User: The target is a bacterial ABM domain-containing protein: MAVFAIFTYEVKPGRLNDFMAKLGEAASPKFNSEIMPQSVRLFRNTVPGPDTDSLILVIEYADMAAYGARTAFENQNSEWKQLFSSQPDSPEILRSVQLLTEFTP

The starting design is an antibody Fv: VH: QVQLVQSGAEVKKPGASVKVSCKGSGYTFTDYLIHWVRQAPGQRLEWIGEIISDTGETKYNQKFKGRVTLTVDISASTAYMELSSLRSEDTAVYYCARETLEEFVLKEIWGQGTLVTVSS VL: DVVMTQSPLSLPVTPGEPASISCRSSQSLVRYFGFSPLNWYLQKPGQSPQLLIYGASNRASGVPDRFSGSGSGTDFTLKISRVEAEDVGVYYCMQRKGITVTFGQGTKVEIK

Here is the predicted structure of the unmutated complex.
């Protein structure tokens, strides 16, 4: 059963290009592991509301085991952790994380 | 000008080892991933492995694990590929390539290739 | 390992005519922001490989716009809208889904 990790980001004013550069570095083959996500997509919330203009990163994994294997790699990779560490000069603020499975009653 | 210059052609006997160098110039060596690819005469390109130039972290094609060692000398801006227990089927041109991916733009520079001939 | 299968393996062309090369992967390639880890290379006679297309569809710097790439999942295509004499050589697709990188067999393009 596919698992979807949903990251909701606020990007600081004027910092969109810096955030996109960070995502580009994260996509570098140097961060490949034996188990990879099925897809990584980025959305912008365009409907007026509390999350207007937020960026939504959606990561699809084949199953919960794939999610666990990839996140274990990320937690053990110091360069990866440095890239995503929250710092005063970070271009983004992570507002929420959700981990979802499709609901099939 | 960004360049990768490899060491010269080598002739080796079966069972020997070879060490090919790949010297970078015109860029900051430690910011890049270096991979090694070979091509036997008339054959497809074959990936050997890669090394992160600043940490020395390596990944290898399982086919070569145990026979190949990738290293870097940061002070010399040089990457090395050493292949041991050589066989005639290891006769190939060996390439190094530098790659970076910045803002989803891939930049890639290849060395000129190093012919390694293994013959009795 | 992900097996990459190219078709055709030999492609004689007339200058000015279009050309199309297919590449199929044995496993679906991961998709990053519309980017699939699928590259195309041209190796001209006696030269090192040169990058033509990355991310399945993005032309590398300095590559003429007659070259285009498309596809996703397991099926990918390189097109040359009008072949020129300088385009002869062997074309390779390459994948980087995970750790091990693999190349297709190559497609030899030559002027007939």

How does it sit on the target?

Reply: Every structure and binding outcome here comes from computed models of the complex rather than measurement. HC and LC mark the binder's heavy and light chains, each numbered sequentially.

In CDR-L1, LC Arg31 and Phe33 form backbone hydrogen bonds with the target strand around Val40, and the phenylalanine lies against target Leu23, Leu42 and Leu57. In CDR-H3, HC Phe104 rests on a target helix at Met20, Leu23 and Gly24. CDR-H2 and CDR-L3 hold the target loop from Pro29 to Glu34.

User: Do leucine in place of HC Ile52 and alanine in place of LC Val30 make it a weaker binder?

Reply: Not weaker; it is predicted to be stronger, in fact. HC Leu52 keeps isoleucine's contact with target Lys30. The smaller LC Ala30 touches target Gln38 instead of Pro37, which LC Tyr32 picks up, while a few other contacts lapse. Neither change can be credited alone. Both carry forward in the incumbent, the best design so far.

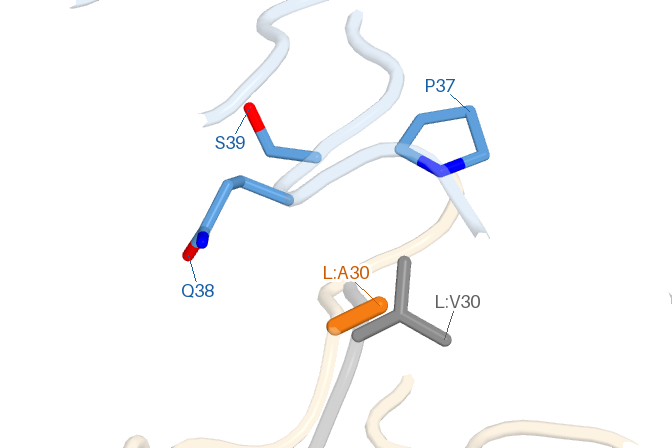
Alanine in place of LC Val30, with the old side chain gray, the new one orange, and target Pro37, Gln38 and Ser39 blue. Here and below, any dashes link polar atoms that lie close in one sampled model; the discussion ignores those that don't recur across predictions.

User: Evaluate the effect of isoleucine in place of HC Glu103 on affinity.

Reply: Predicted affinity increases, and this mutant becomes the incumbent. The CDR-H3 glutamate has no consistent contact in the previous incumbent, whereas isoleucine lies against target Gly24 and Ala27 and forms a backbone hydrogen bond with Gly24. A nonpolar side chain probably suits these small helix residues better than a charged one.

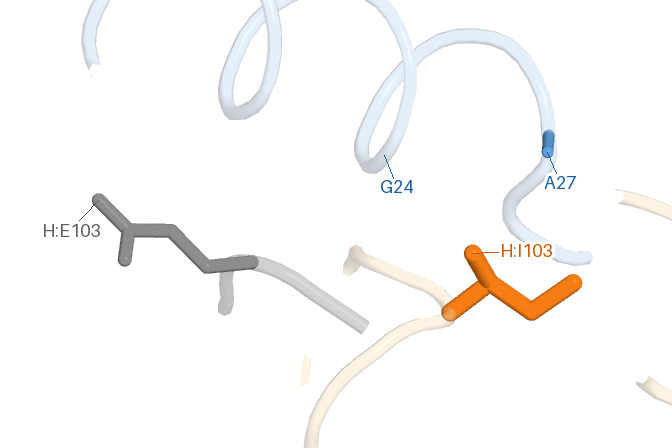
Isoleucine in place of HC Glu103 beside target Gly24 and Ala27, with the old binder laid onto the new pose.

User: Does asparagine in place of LC Arg31 strengthen or weaken the complex?

Reply: It weakens it greatly in the prediction, so the incumbent stays. Arginine pairs its backbone with target Gln38 and Val40, but the mutant cannot be placed reliably. Asparagine could in principle make those same bonds, so the contacts do not explain the loss.

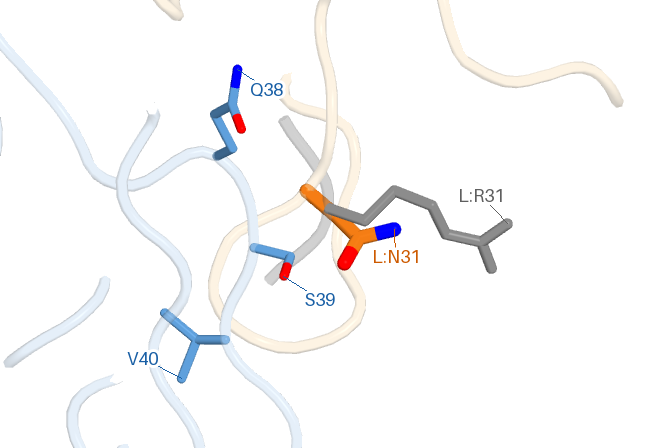
Asparagine in place of LC Arg31, laid onto the earlier pose beside target Gln38, Ser39 and Val40.

User: Would swapping the incumbent for a mutant with proline in place of HC Glu57 and valine in place of LC Ile99 improve our hit?

Reply: No, it is predicted to be a lateral move, and neither change is kept. Proline removes a CDR-H2 negative charge near target Glu79 and makes no stable contact. In CDR-L3, the shorter valine retains target Ser33 and Glu34 but loses Asn32. The effects may be small or may cancel.

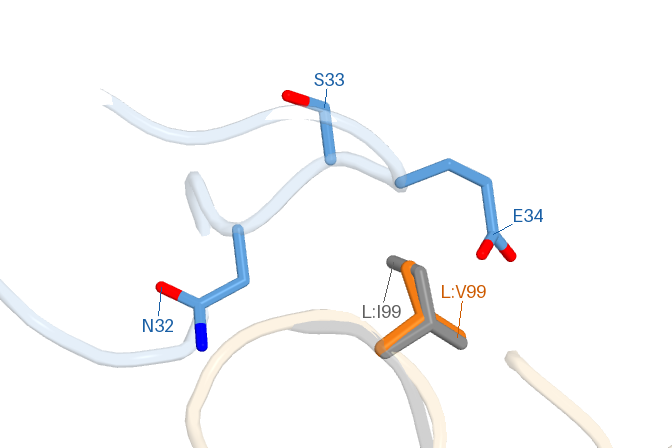
Valine in place of LC Ile99, with target Asn32, Ser33 and Glu34.

User: Does threonine in place of LC Lys97 make the binder weaker?

Reply: Not weaker, just equivalent in the prediction, so lysine stays. This CDR-L3 residue only grazes target Asn32 and Met36, and threonine still brushes Met36. LC Ile99 loses its contact with target Asn32 at no evident cost.

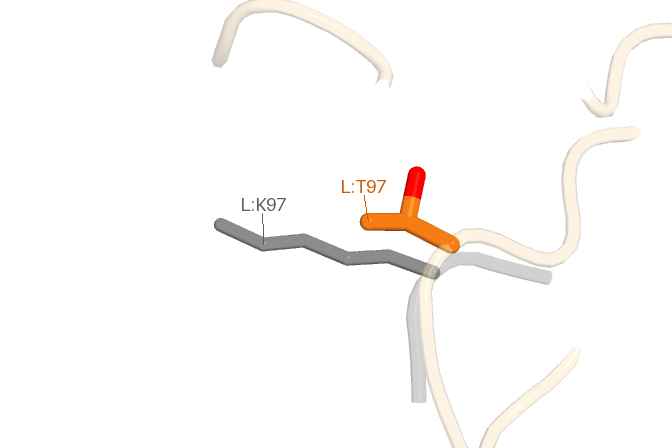
Threonine in place of LC Lys97, with no target residue close enough to draw.

User: Evaluate the effect of asparagine in place of LC Ile99.

Reply: Predicted affinity decreases sharply, and the change is dropped. Isoleucine spans target Asn32, Ser33 and Glu34, while asparagine touches only Ser33. HC Lys59 also loses its hydrogen bond to the backbone of target Lys30. Since the valine-containing mutant holds up, this position seems to need a nonpolar side chain against the loop.

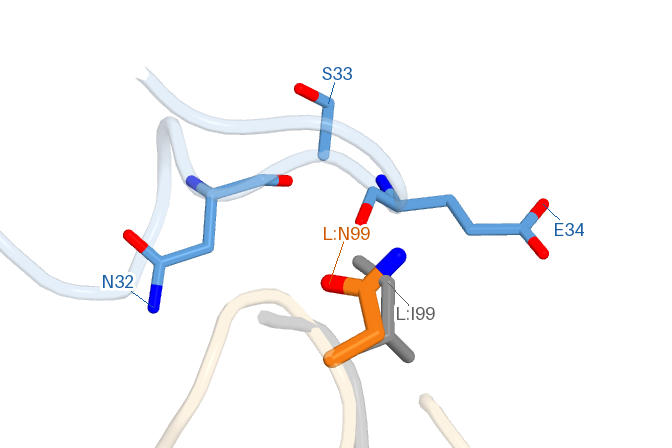
Asparagine in place of LC Ile99, with target Asn32, Ser33 and Glu34.

User: Do serine in place of HC Leu52 and asparagine in place of LC Tyr32 strengthen or weaken the complex?

Reply: They are predicted to weaken it greatly, and neither is kept. In the incumbent, leucine meets target Lys30, while tyrosine covers target Met36, Pro37, Ser39 and Val40 and hydrogen-bonds to the Pro37 backbone. The mutant has no trustworthy pose. Smaller polar side chains probably cannot replace that packing, though either change could be responsible.

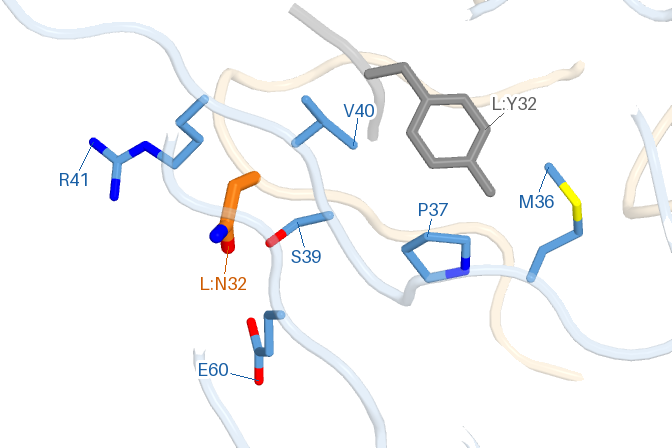
Asparagine in place of LC Tyr32, laid onto the earlier pose near target Met36, Pro37, Ser39 and Val40.

User: Would asparagine in place of HC Glu102 and lysine in place of LC Arg31 improve on the incumbent?

Reply: Yes, a predicted improvement, and this mutant is the new incumbent. HC Asn102 touches target Gly24 as glutamate does, and HC Phe104 regains a contact with target Leu23. LC Lys31 keeps the backbone bond to target Val40 but loses the one to Gln38. Unlike asparagine at LC 31, lysine preserves a long, positive side chain, which may be why it is tolerated. The gain cannot be assigned to either change.

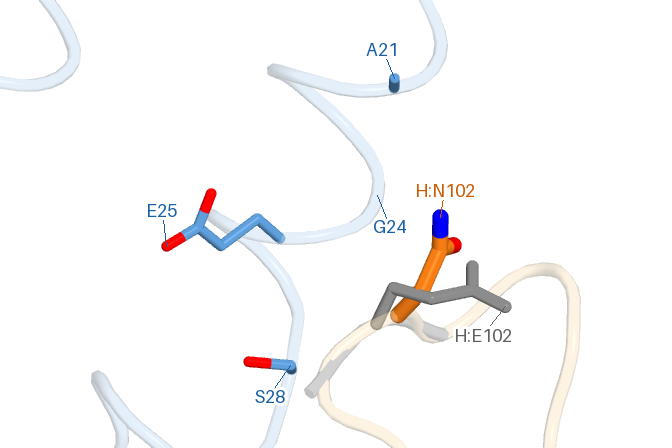
Asparagine in place of HC Glu102, with target Ala21, Gly24, Glu25 and Ser28.

User: Is the binder weaker with aspartate in place of HC Lys107 and valine in place of LC Leu29?

Reply: Not weaker, just equivalent as modelled, so the incumbent stands. Neither the CDR-H3 position nor the CDR-L1 position engages the target consistently, before or after. A new contact between HC Leu33 and target Pro29 brings no apparent benefit.

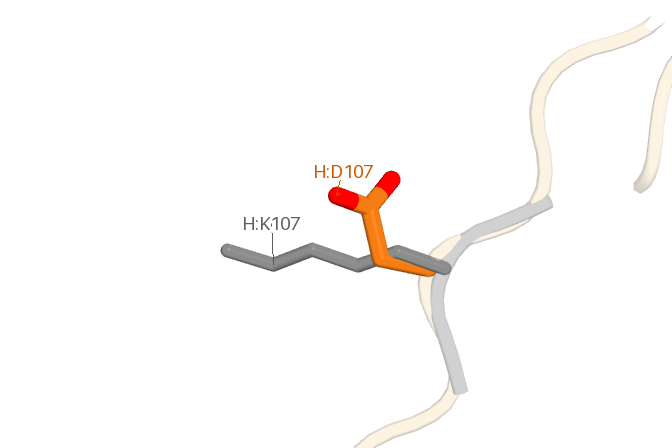
Aspartate in place of HC Lys107, with no target residue near enough to show.

User: Evaluate histidine in place of HC Leu101 together with isoleucine in place of LC Tyr32.

Reply: Predicted affinity decreases, and both are discarded. In CDR-H3, histidine keeps the contact with target Lys30 and adds a backbone hydrogen bond to Ser28. Isoleucine retains target Ser39 and Val40 but gives up Met36 and Pro37, including tyrosine's hydrogen bond. Losing the ring may outweigh the bonds gained here and nearby, although this mutant does not separate the two changes.

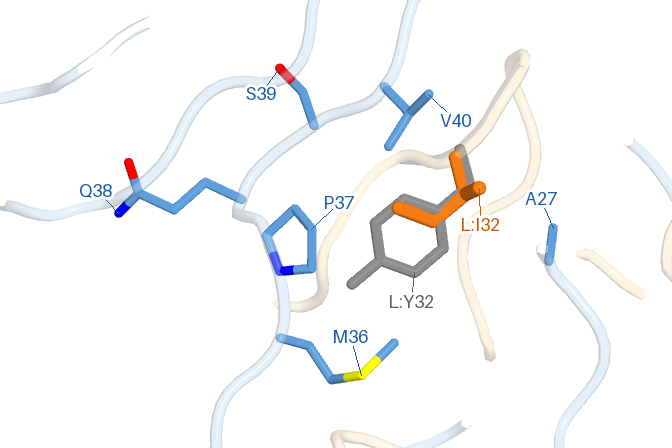
Isoleucine in place of LC Tyr32, with target Ala27 and Met36 through Val40.

User: Does valine in place of LC Leu29, on its own, strengthen or weaken the complex?

Reply: It does neither in the prediction, so leucine stays. Neither side chain has a lasting target contact, and neighboring LC Ala30 lets go of target Gln38 without a noticeable penalty.

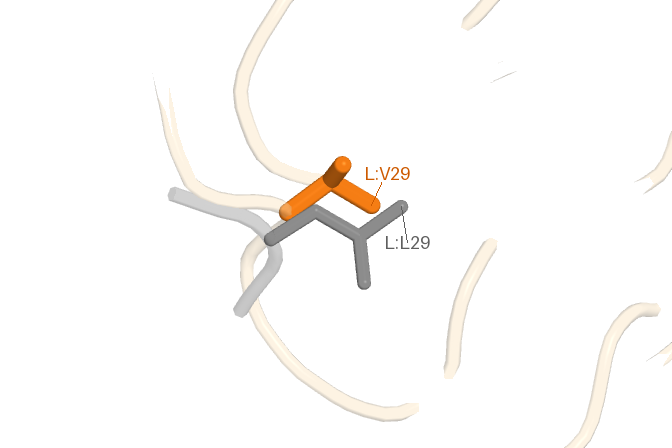
Valine in place of LC Leu29, with no target residue within drawing distance.

User: Would a mutant with lysine in place of HC Asp54 and glutamine in place of HC Leu106 improve our hit?

Reply: No, the models call it a lateral move, and the incumbent remains. Lysine removes a CDR-H2 negative charge near target Glu79 but forms no stable salt bridge. HC 106 in CDR-H3 has no regular target partner with either side chain. The like-charge pairing probably costs little.

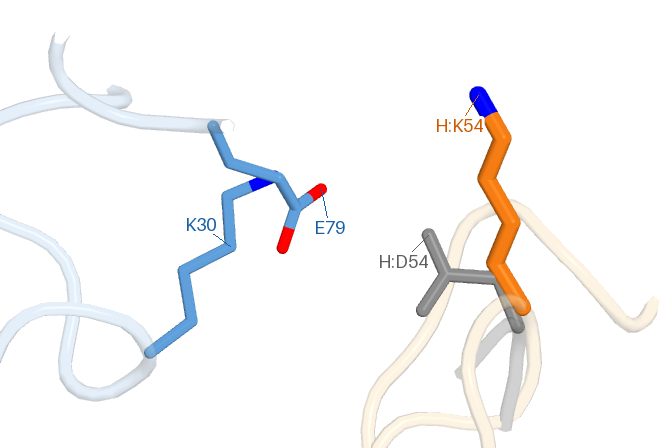
Lysine in place of HC Asp54, with target Lys30 and Glu79.

User: Does glycine in place of LC Ala56 make the binder weaker?

Reply: Not weaker; predicted binding is equivalent, and alanine stays. This CDR-L2 position has no steady hold on the target with or without its methyl group.

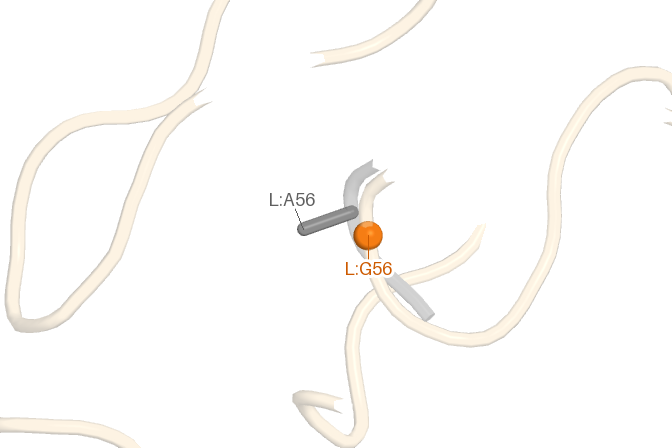
Glycine in place of LC Ala56, with no target residue close enough to draw.

User: Evaluate the effect of tyrosine in place of LC Gly98.

Reply: Computed affinity decreases, so glycine stays. Tyrosine preserves the backbone hydrogen bond to target Asn32 and adds packing against Glu34 and Met36. Hydrogen bonds appear elsewhere too, while LC Ile99 loses target Asn32. These contacts do not readily explain the decline; glycine may allow a CDR-L3 shape that a bulky residue strains.

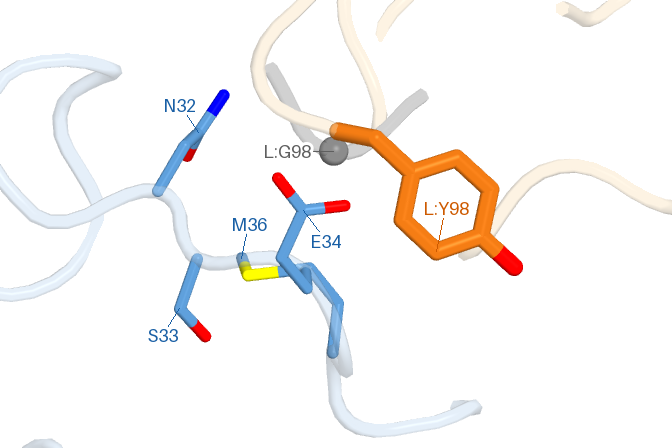
Tyrosine in place of LC Gly98, with target Asn32, Ser33, Glu34 and Met36.

User: Do proline in place of HC Ser53 and glycine in place of LC Ala56 strengthen or weaken the complex?

Reply: They are predicted to do neither, and are not carried forward. Both positions, in CDR-H2 and CDR-L2 respectively, lack consistent target contacts before and after. HC Thr55 comes to touch target Glu79 with no discernible gain.

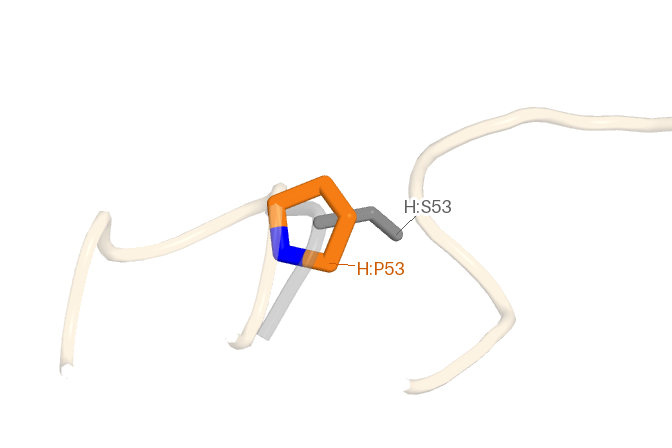
Proline in place of HC Ser53, with no target residue near enough to show.

User: Which design comes out best overall?

Reply: The incumbent with HC Leu52, Asn102 and Ile103 and LC Ala30 and Lys31. It is predicted to bind far better than the start, with a confidently modelled interface. Its sequence is: VH: QVQLVQSGAEVKKPGASVKVSCKGSGYTFTDYLIHWVRQAPGQRLEWIGEILSDTGETKYNQKFKGRVTLTVDISASTAYMELSSLRSEDTAVYYCARETLNIFVLKEIWGQGTLVTVSS VL: DVVMTQSPLSLPVTPGEPASISCRSSQSLAKYFGFSPLNWYLQKPGQSPQLLIYGASNRASGVPDRFSGSGSGTDFTLKISRVEAEDVGVYYCMQRKGITVTFGQGTKVEIK

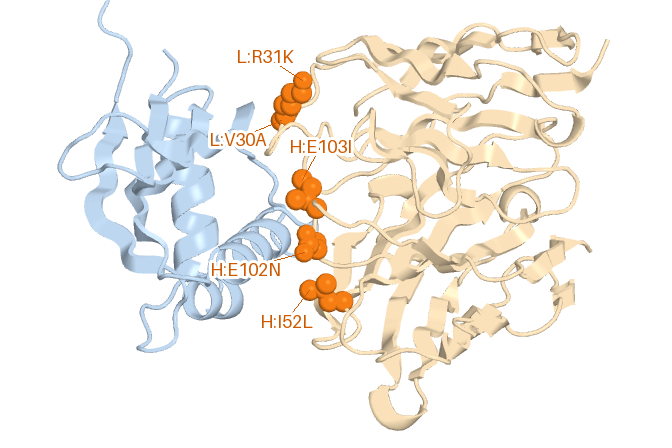
The whole final complex, with the target pale blue, the binder pale orange and side chains that differ from the start as orange spheres.

User: What does this target want from a binder?

Reply: The predictions favor CDR-L1 paired with the target strand at Val40, apparently with a long, positive side chain at LC 31 and tyrosine at LC 32. Against the target helix, they favor nonpolar isoleucine at HC 103. LC Phe33 and HC Phe104 cover the hydrophobic surface around target Leu23, though no mutant tests them. Along the target loop, they favor glycine at LC 98 and a branched nonpolar residue at LC 99, with HC Leu52 and Leu101 resting on target Lys30.

They argue against asparagine at LC 31 or 99, tyrosine at LC 98 and, on the evidence of paired changes only, replacing LC Tyr32. Removing negative charge near target Glu79 or changing positions with little target contact offers no predicted gain, and added contacts alone do not ensure a better design.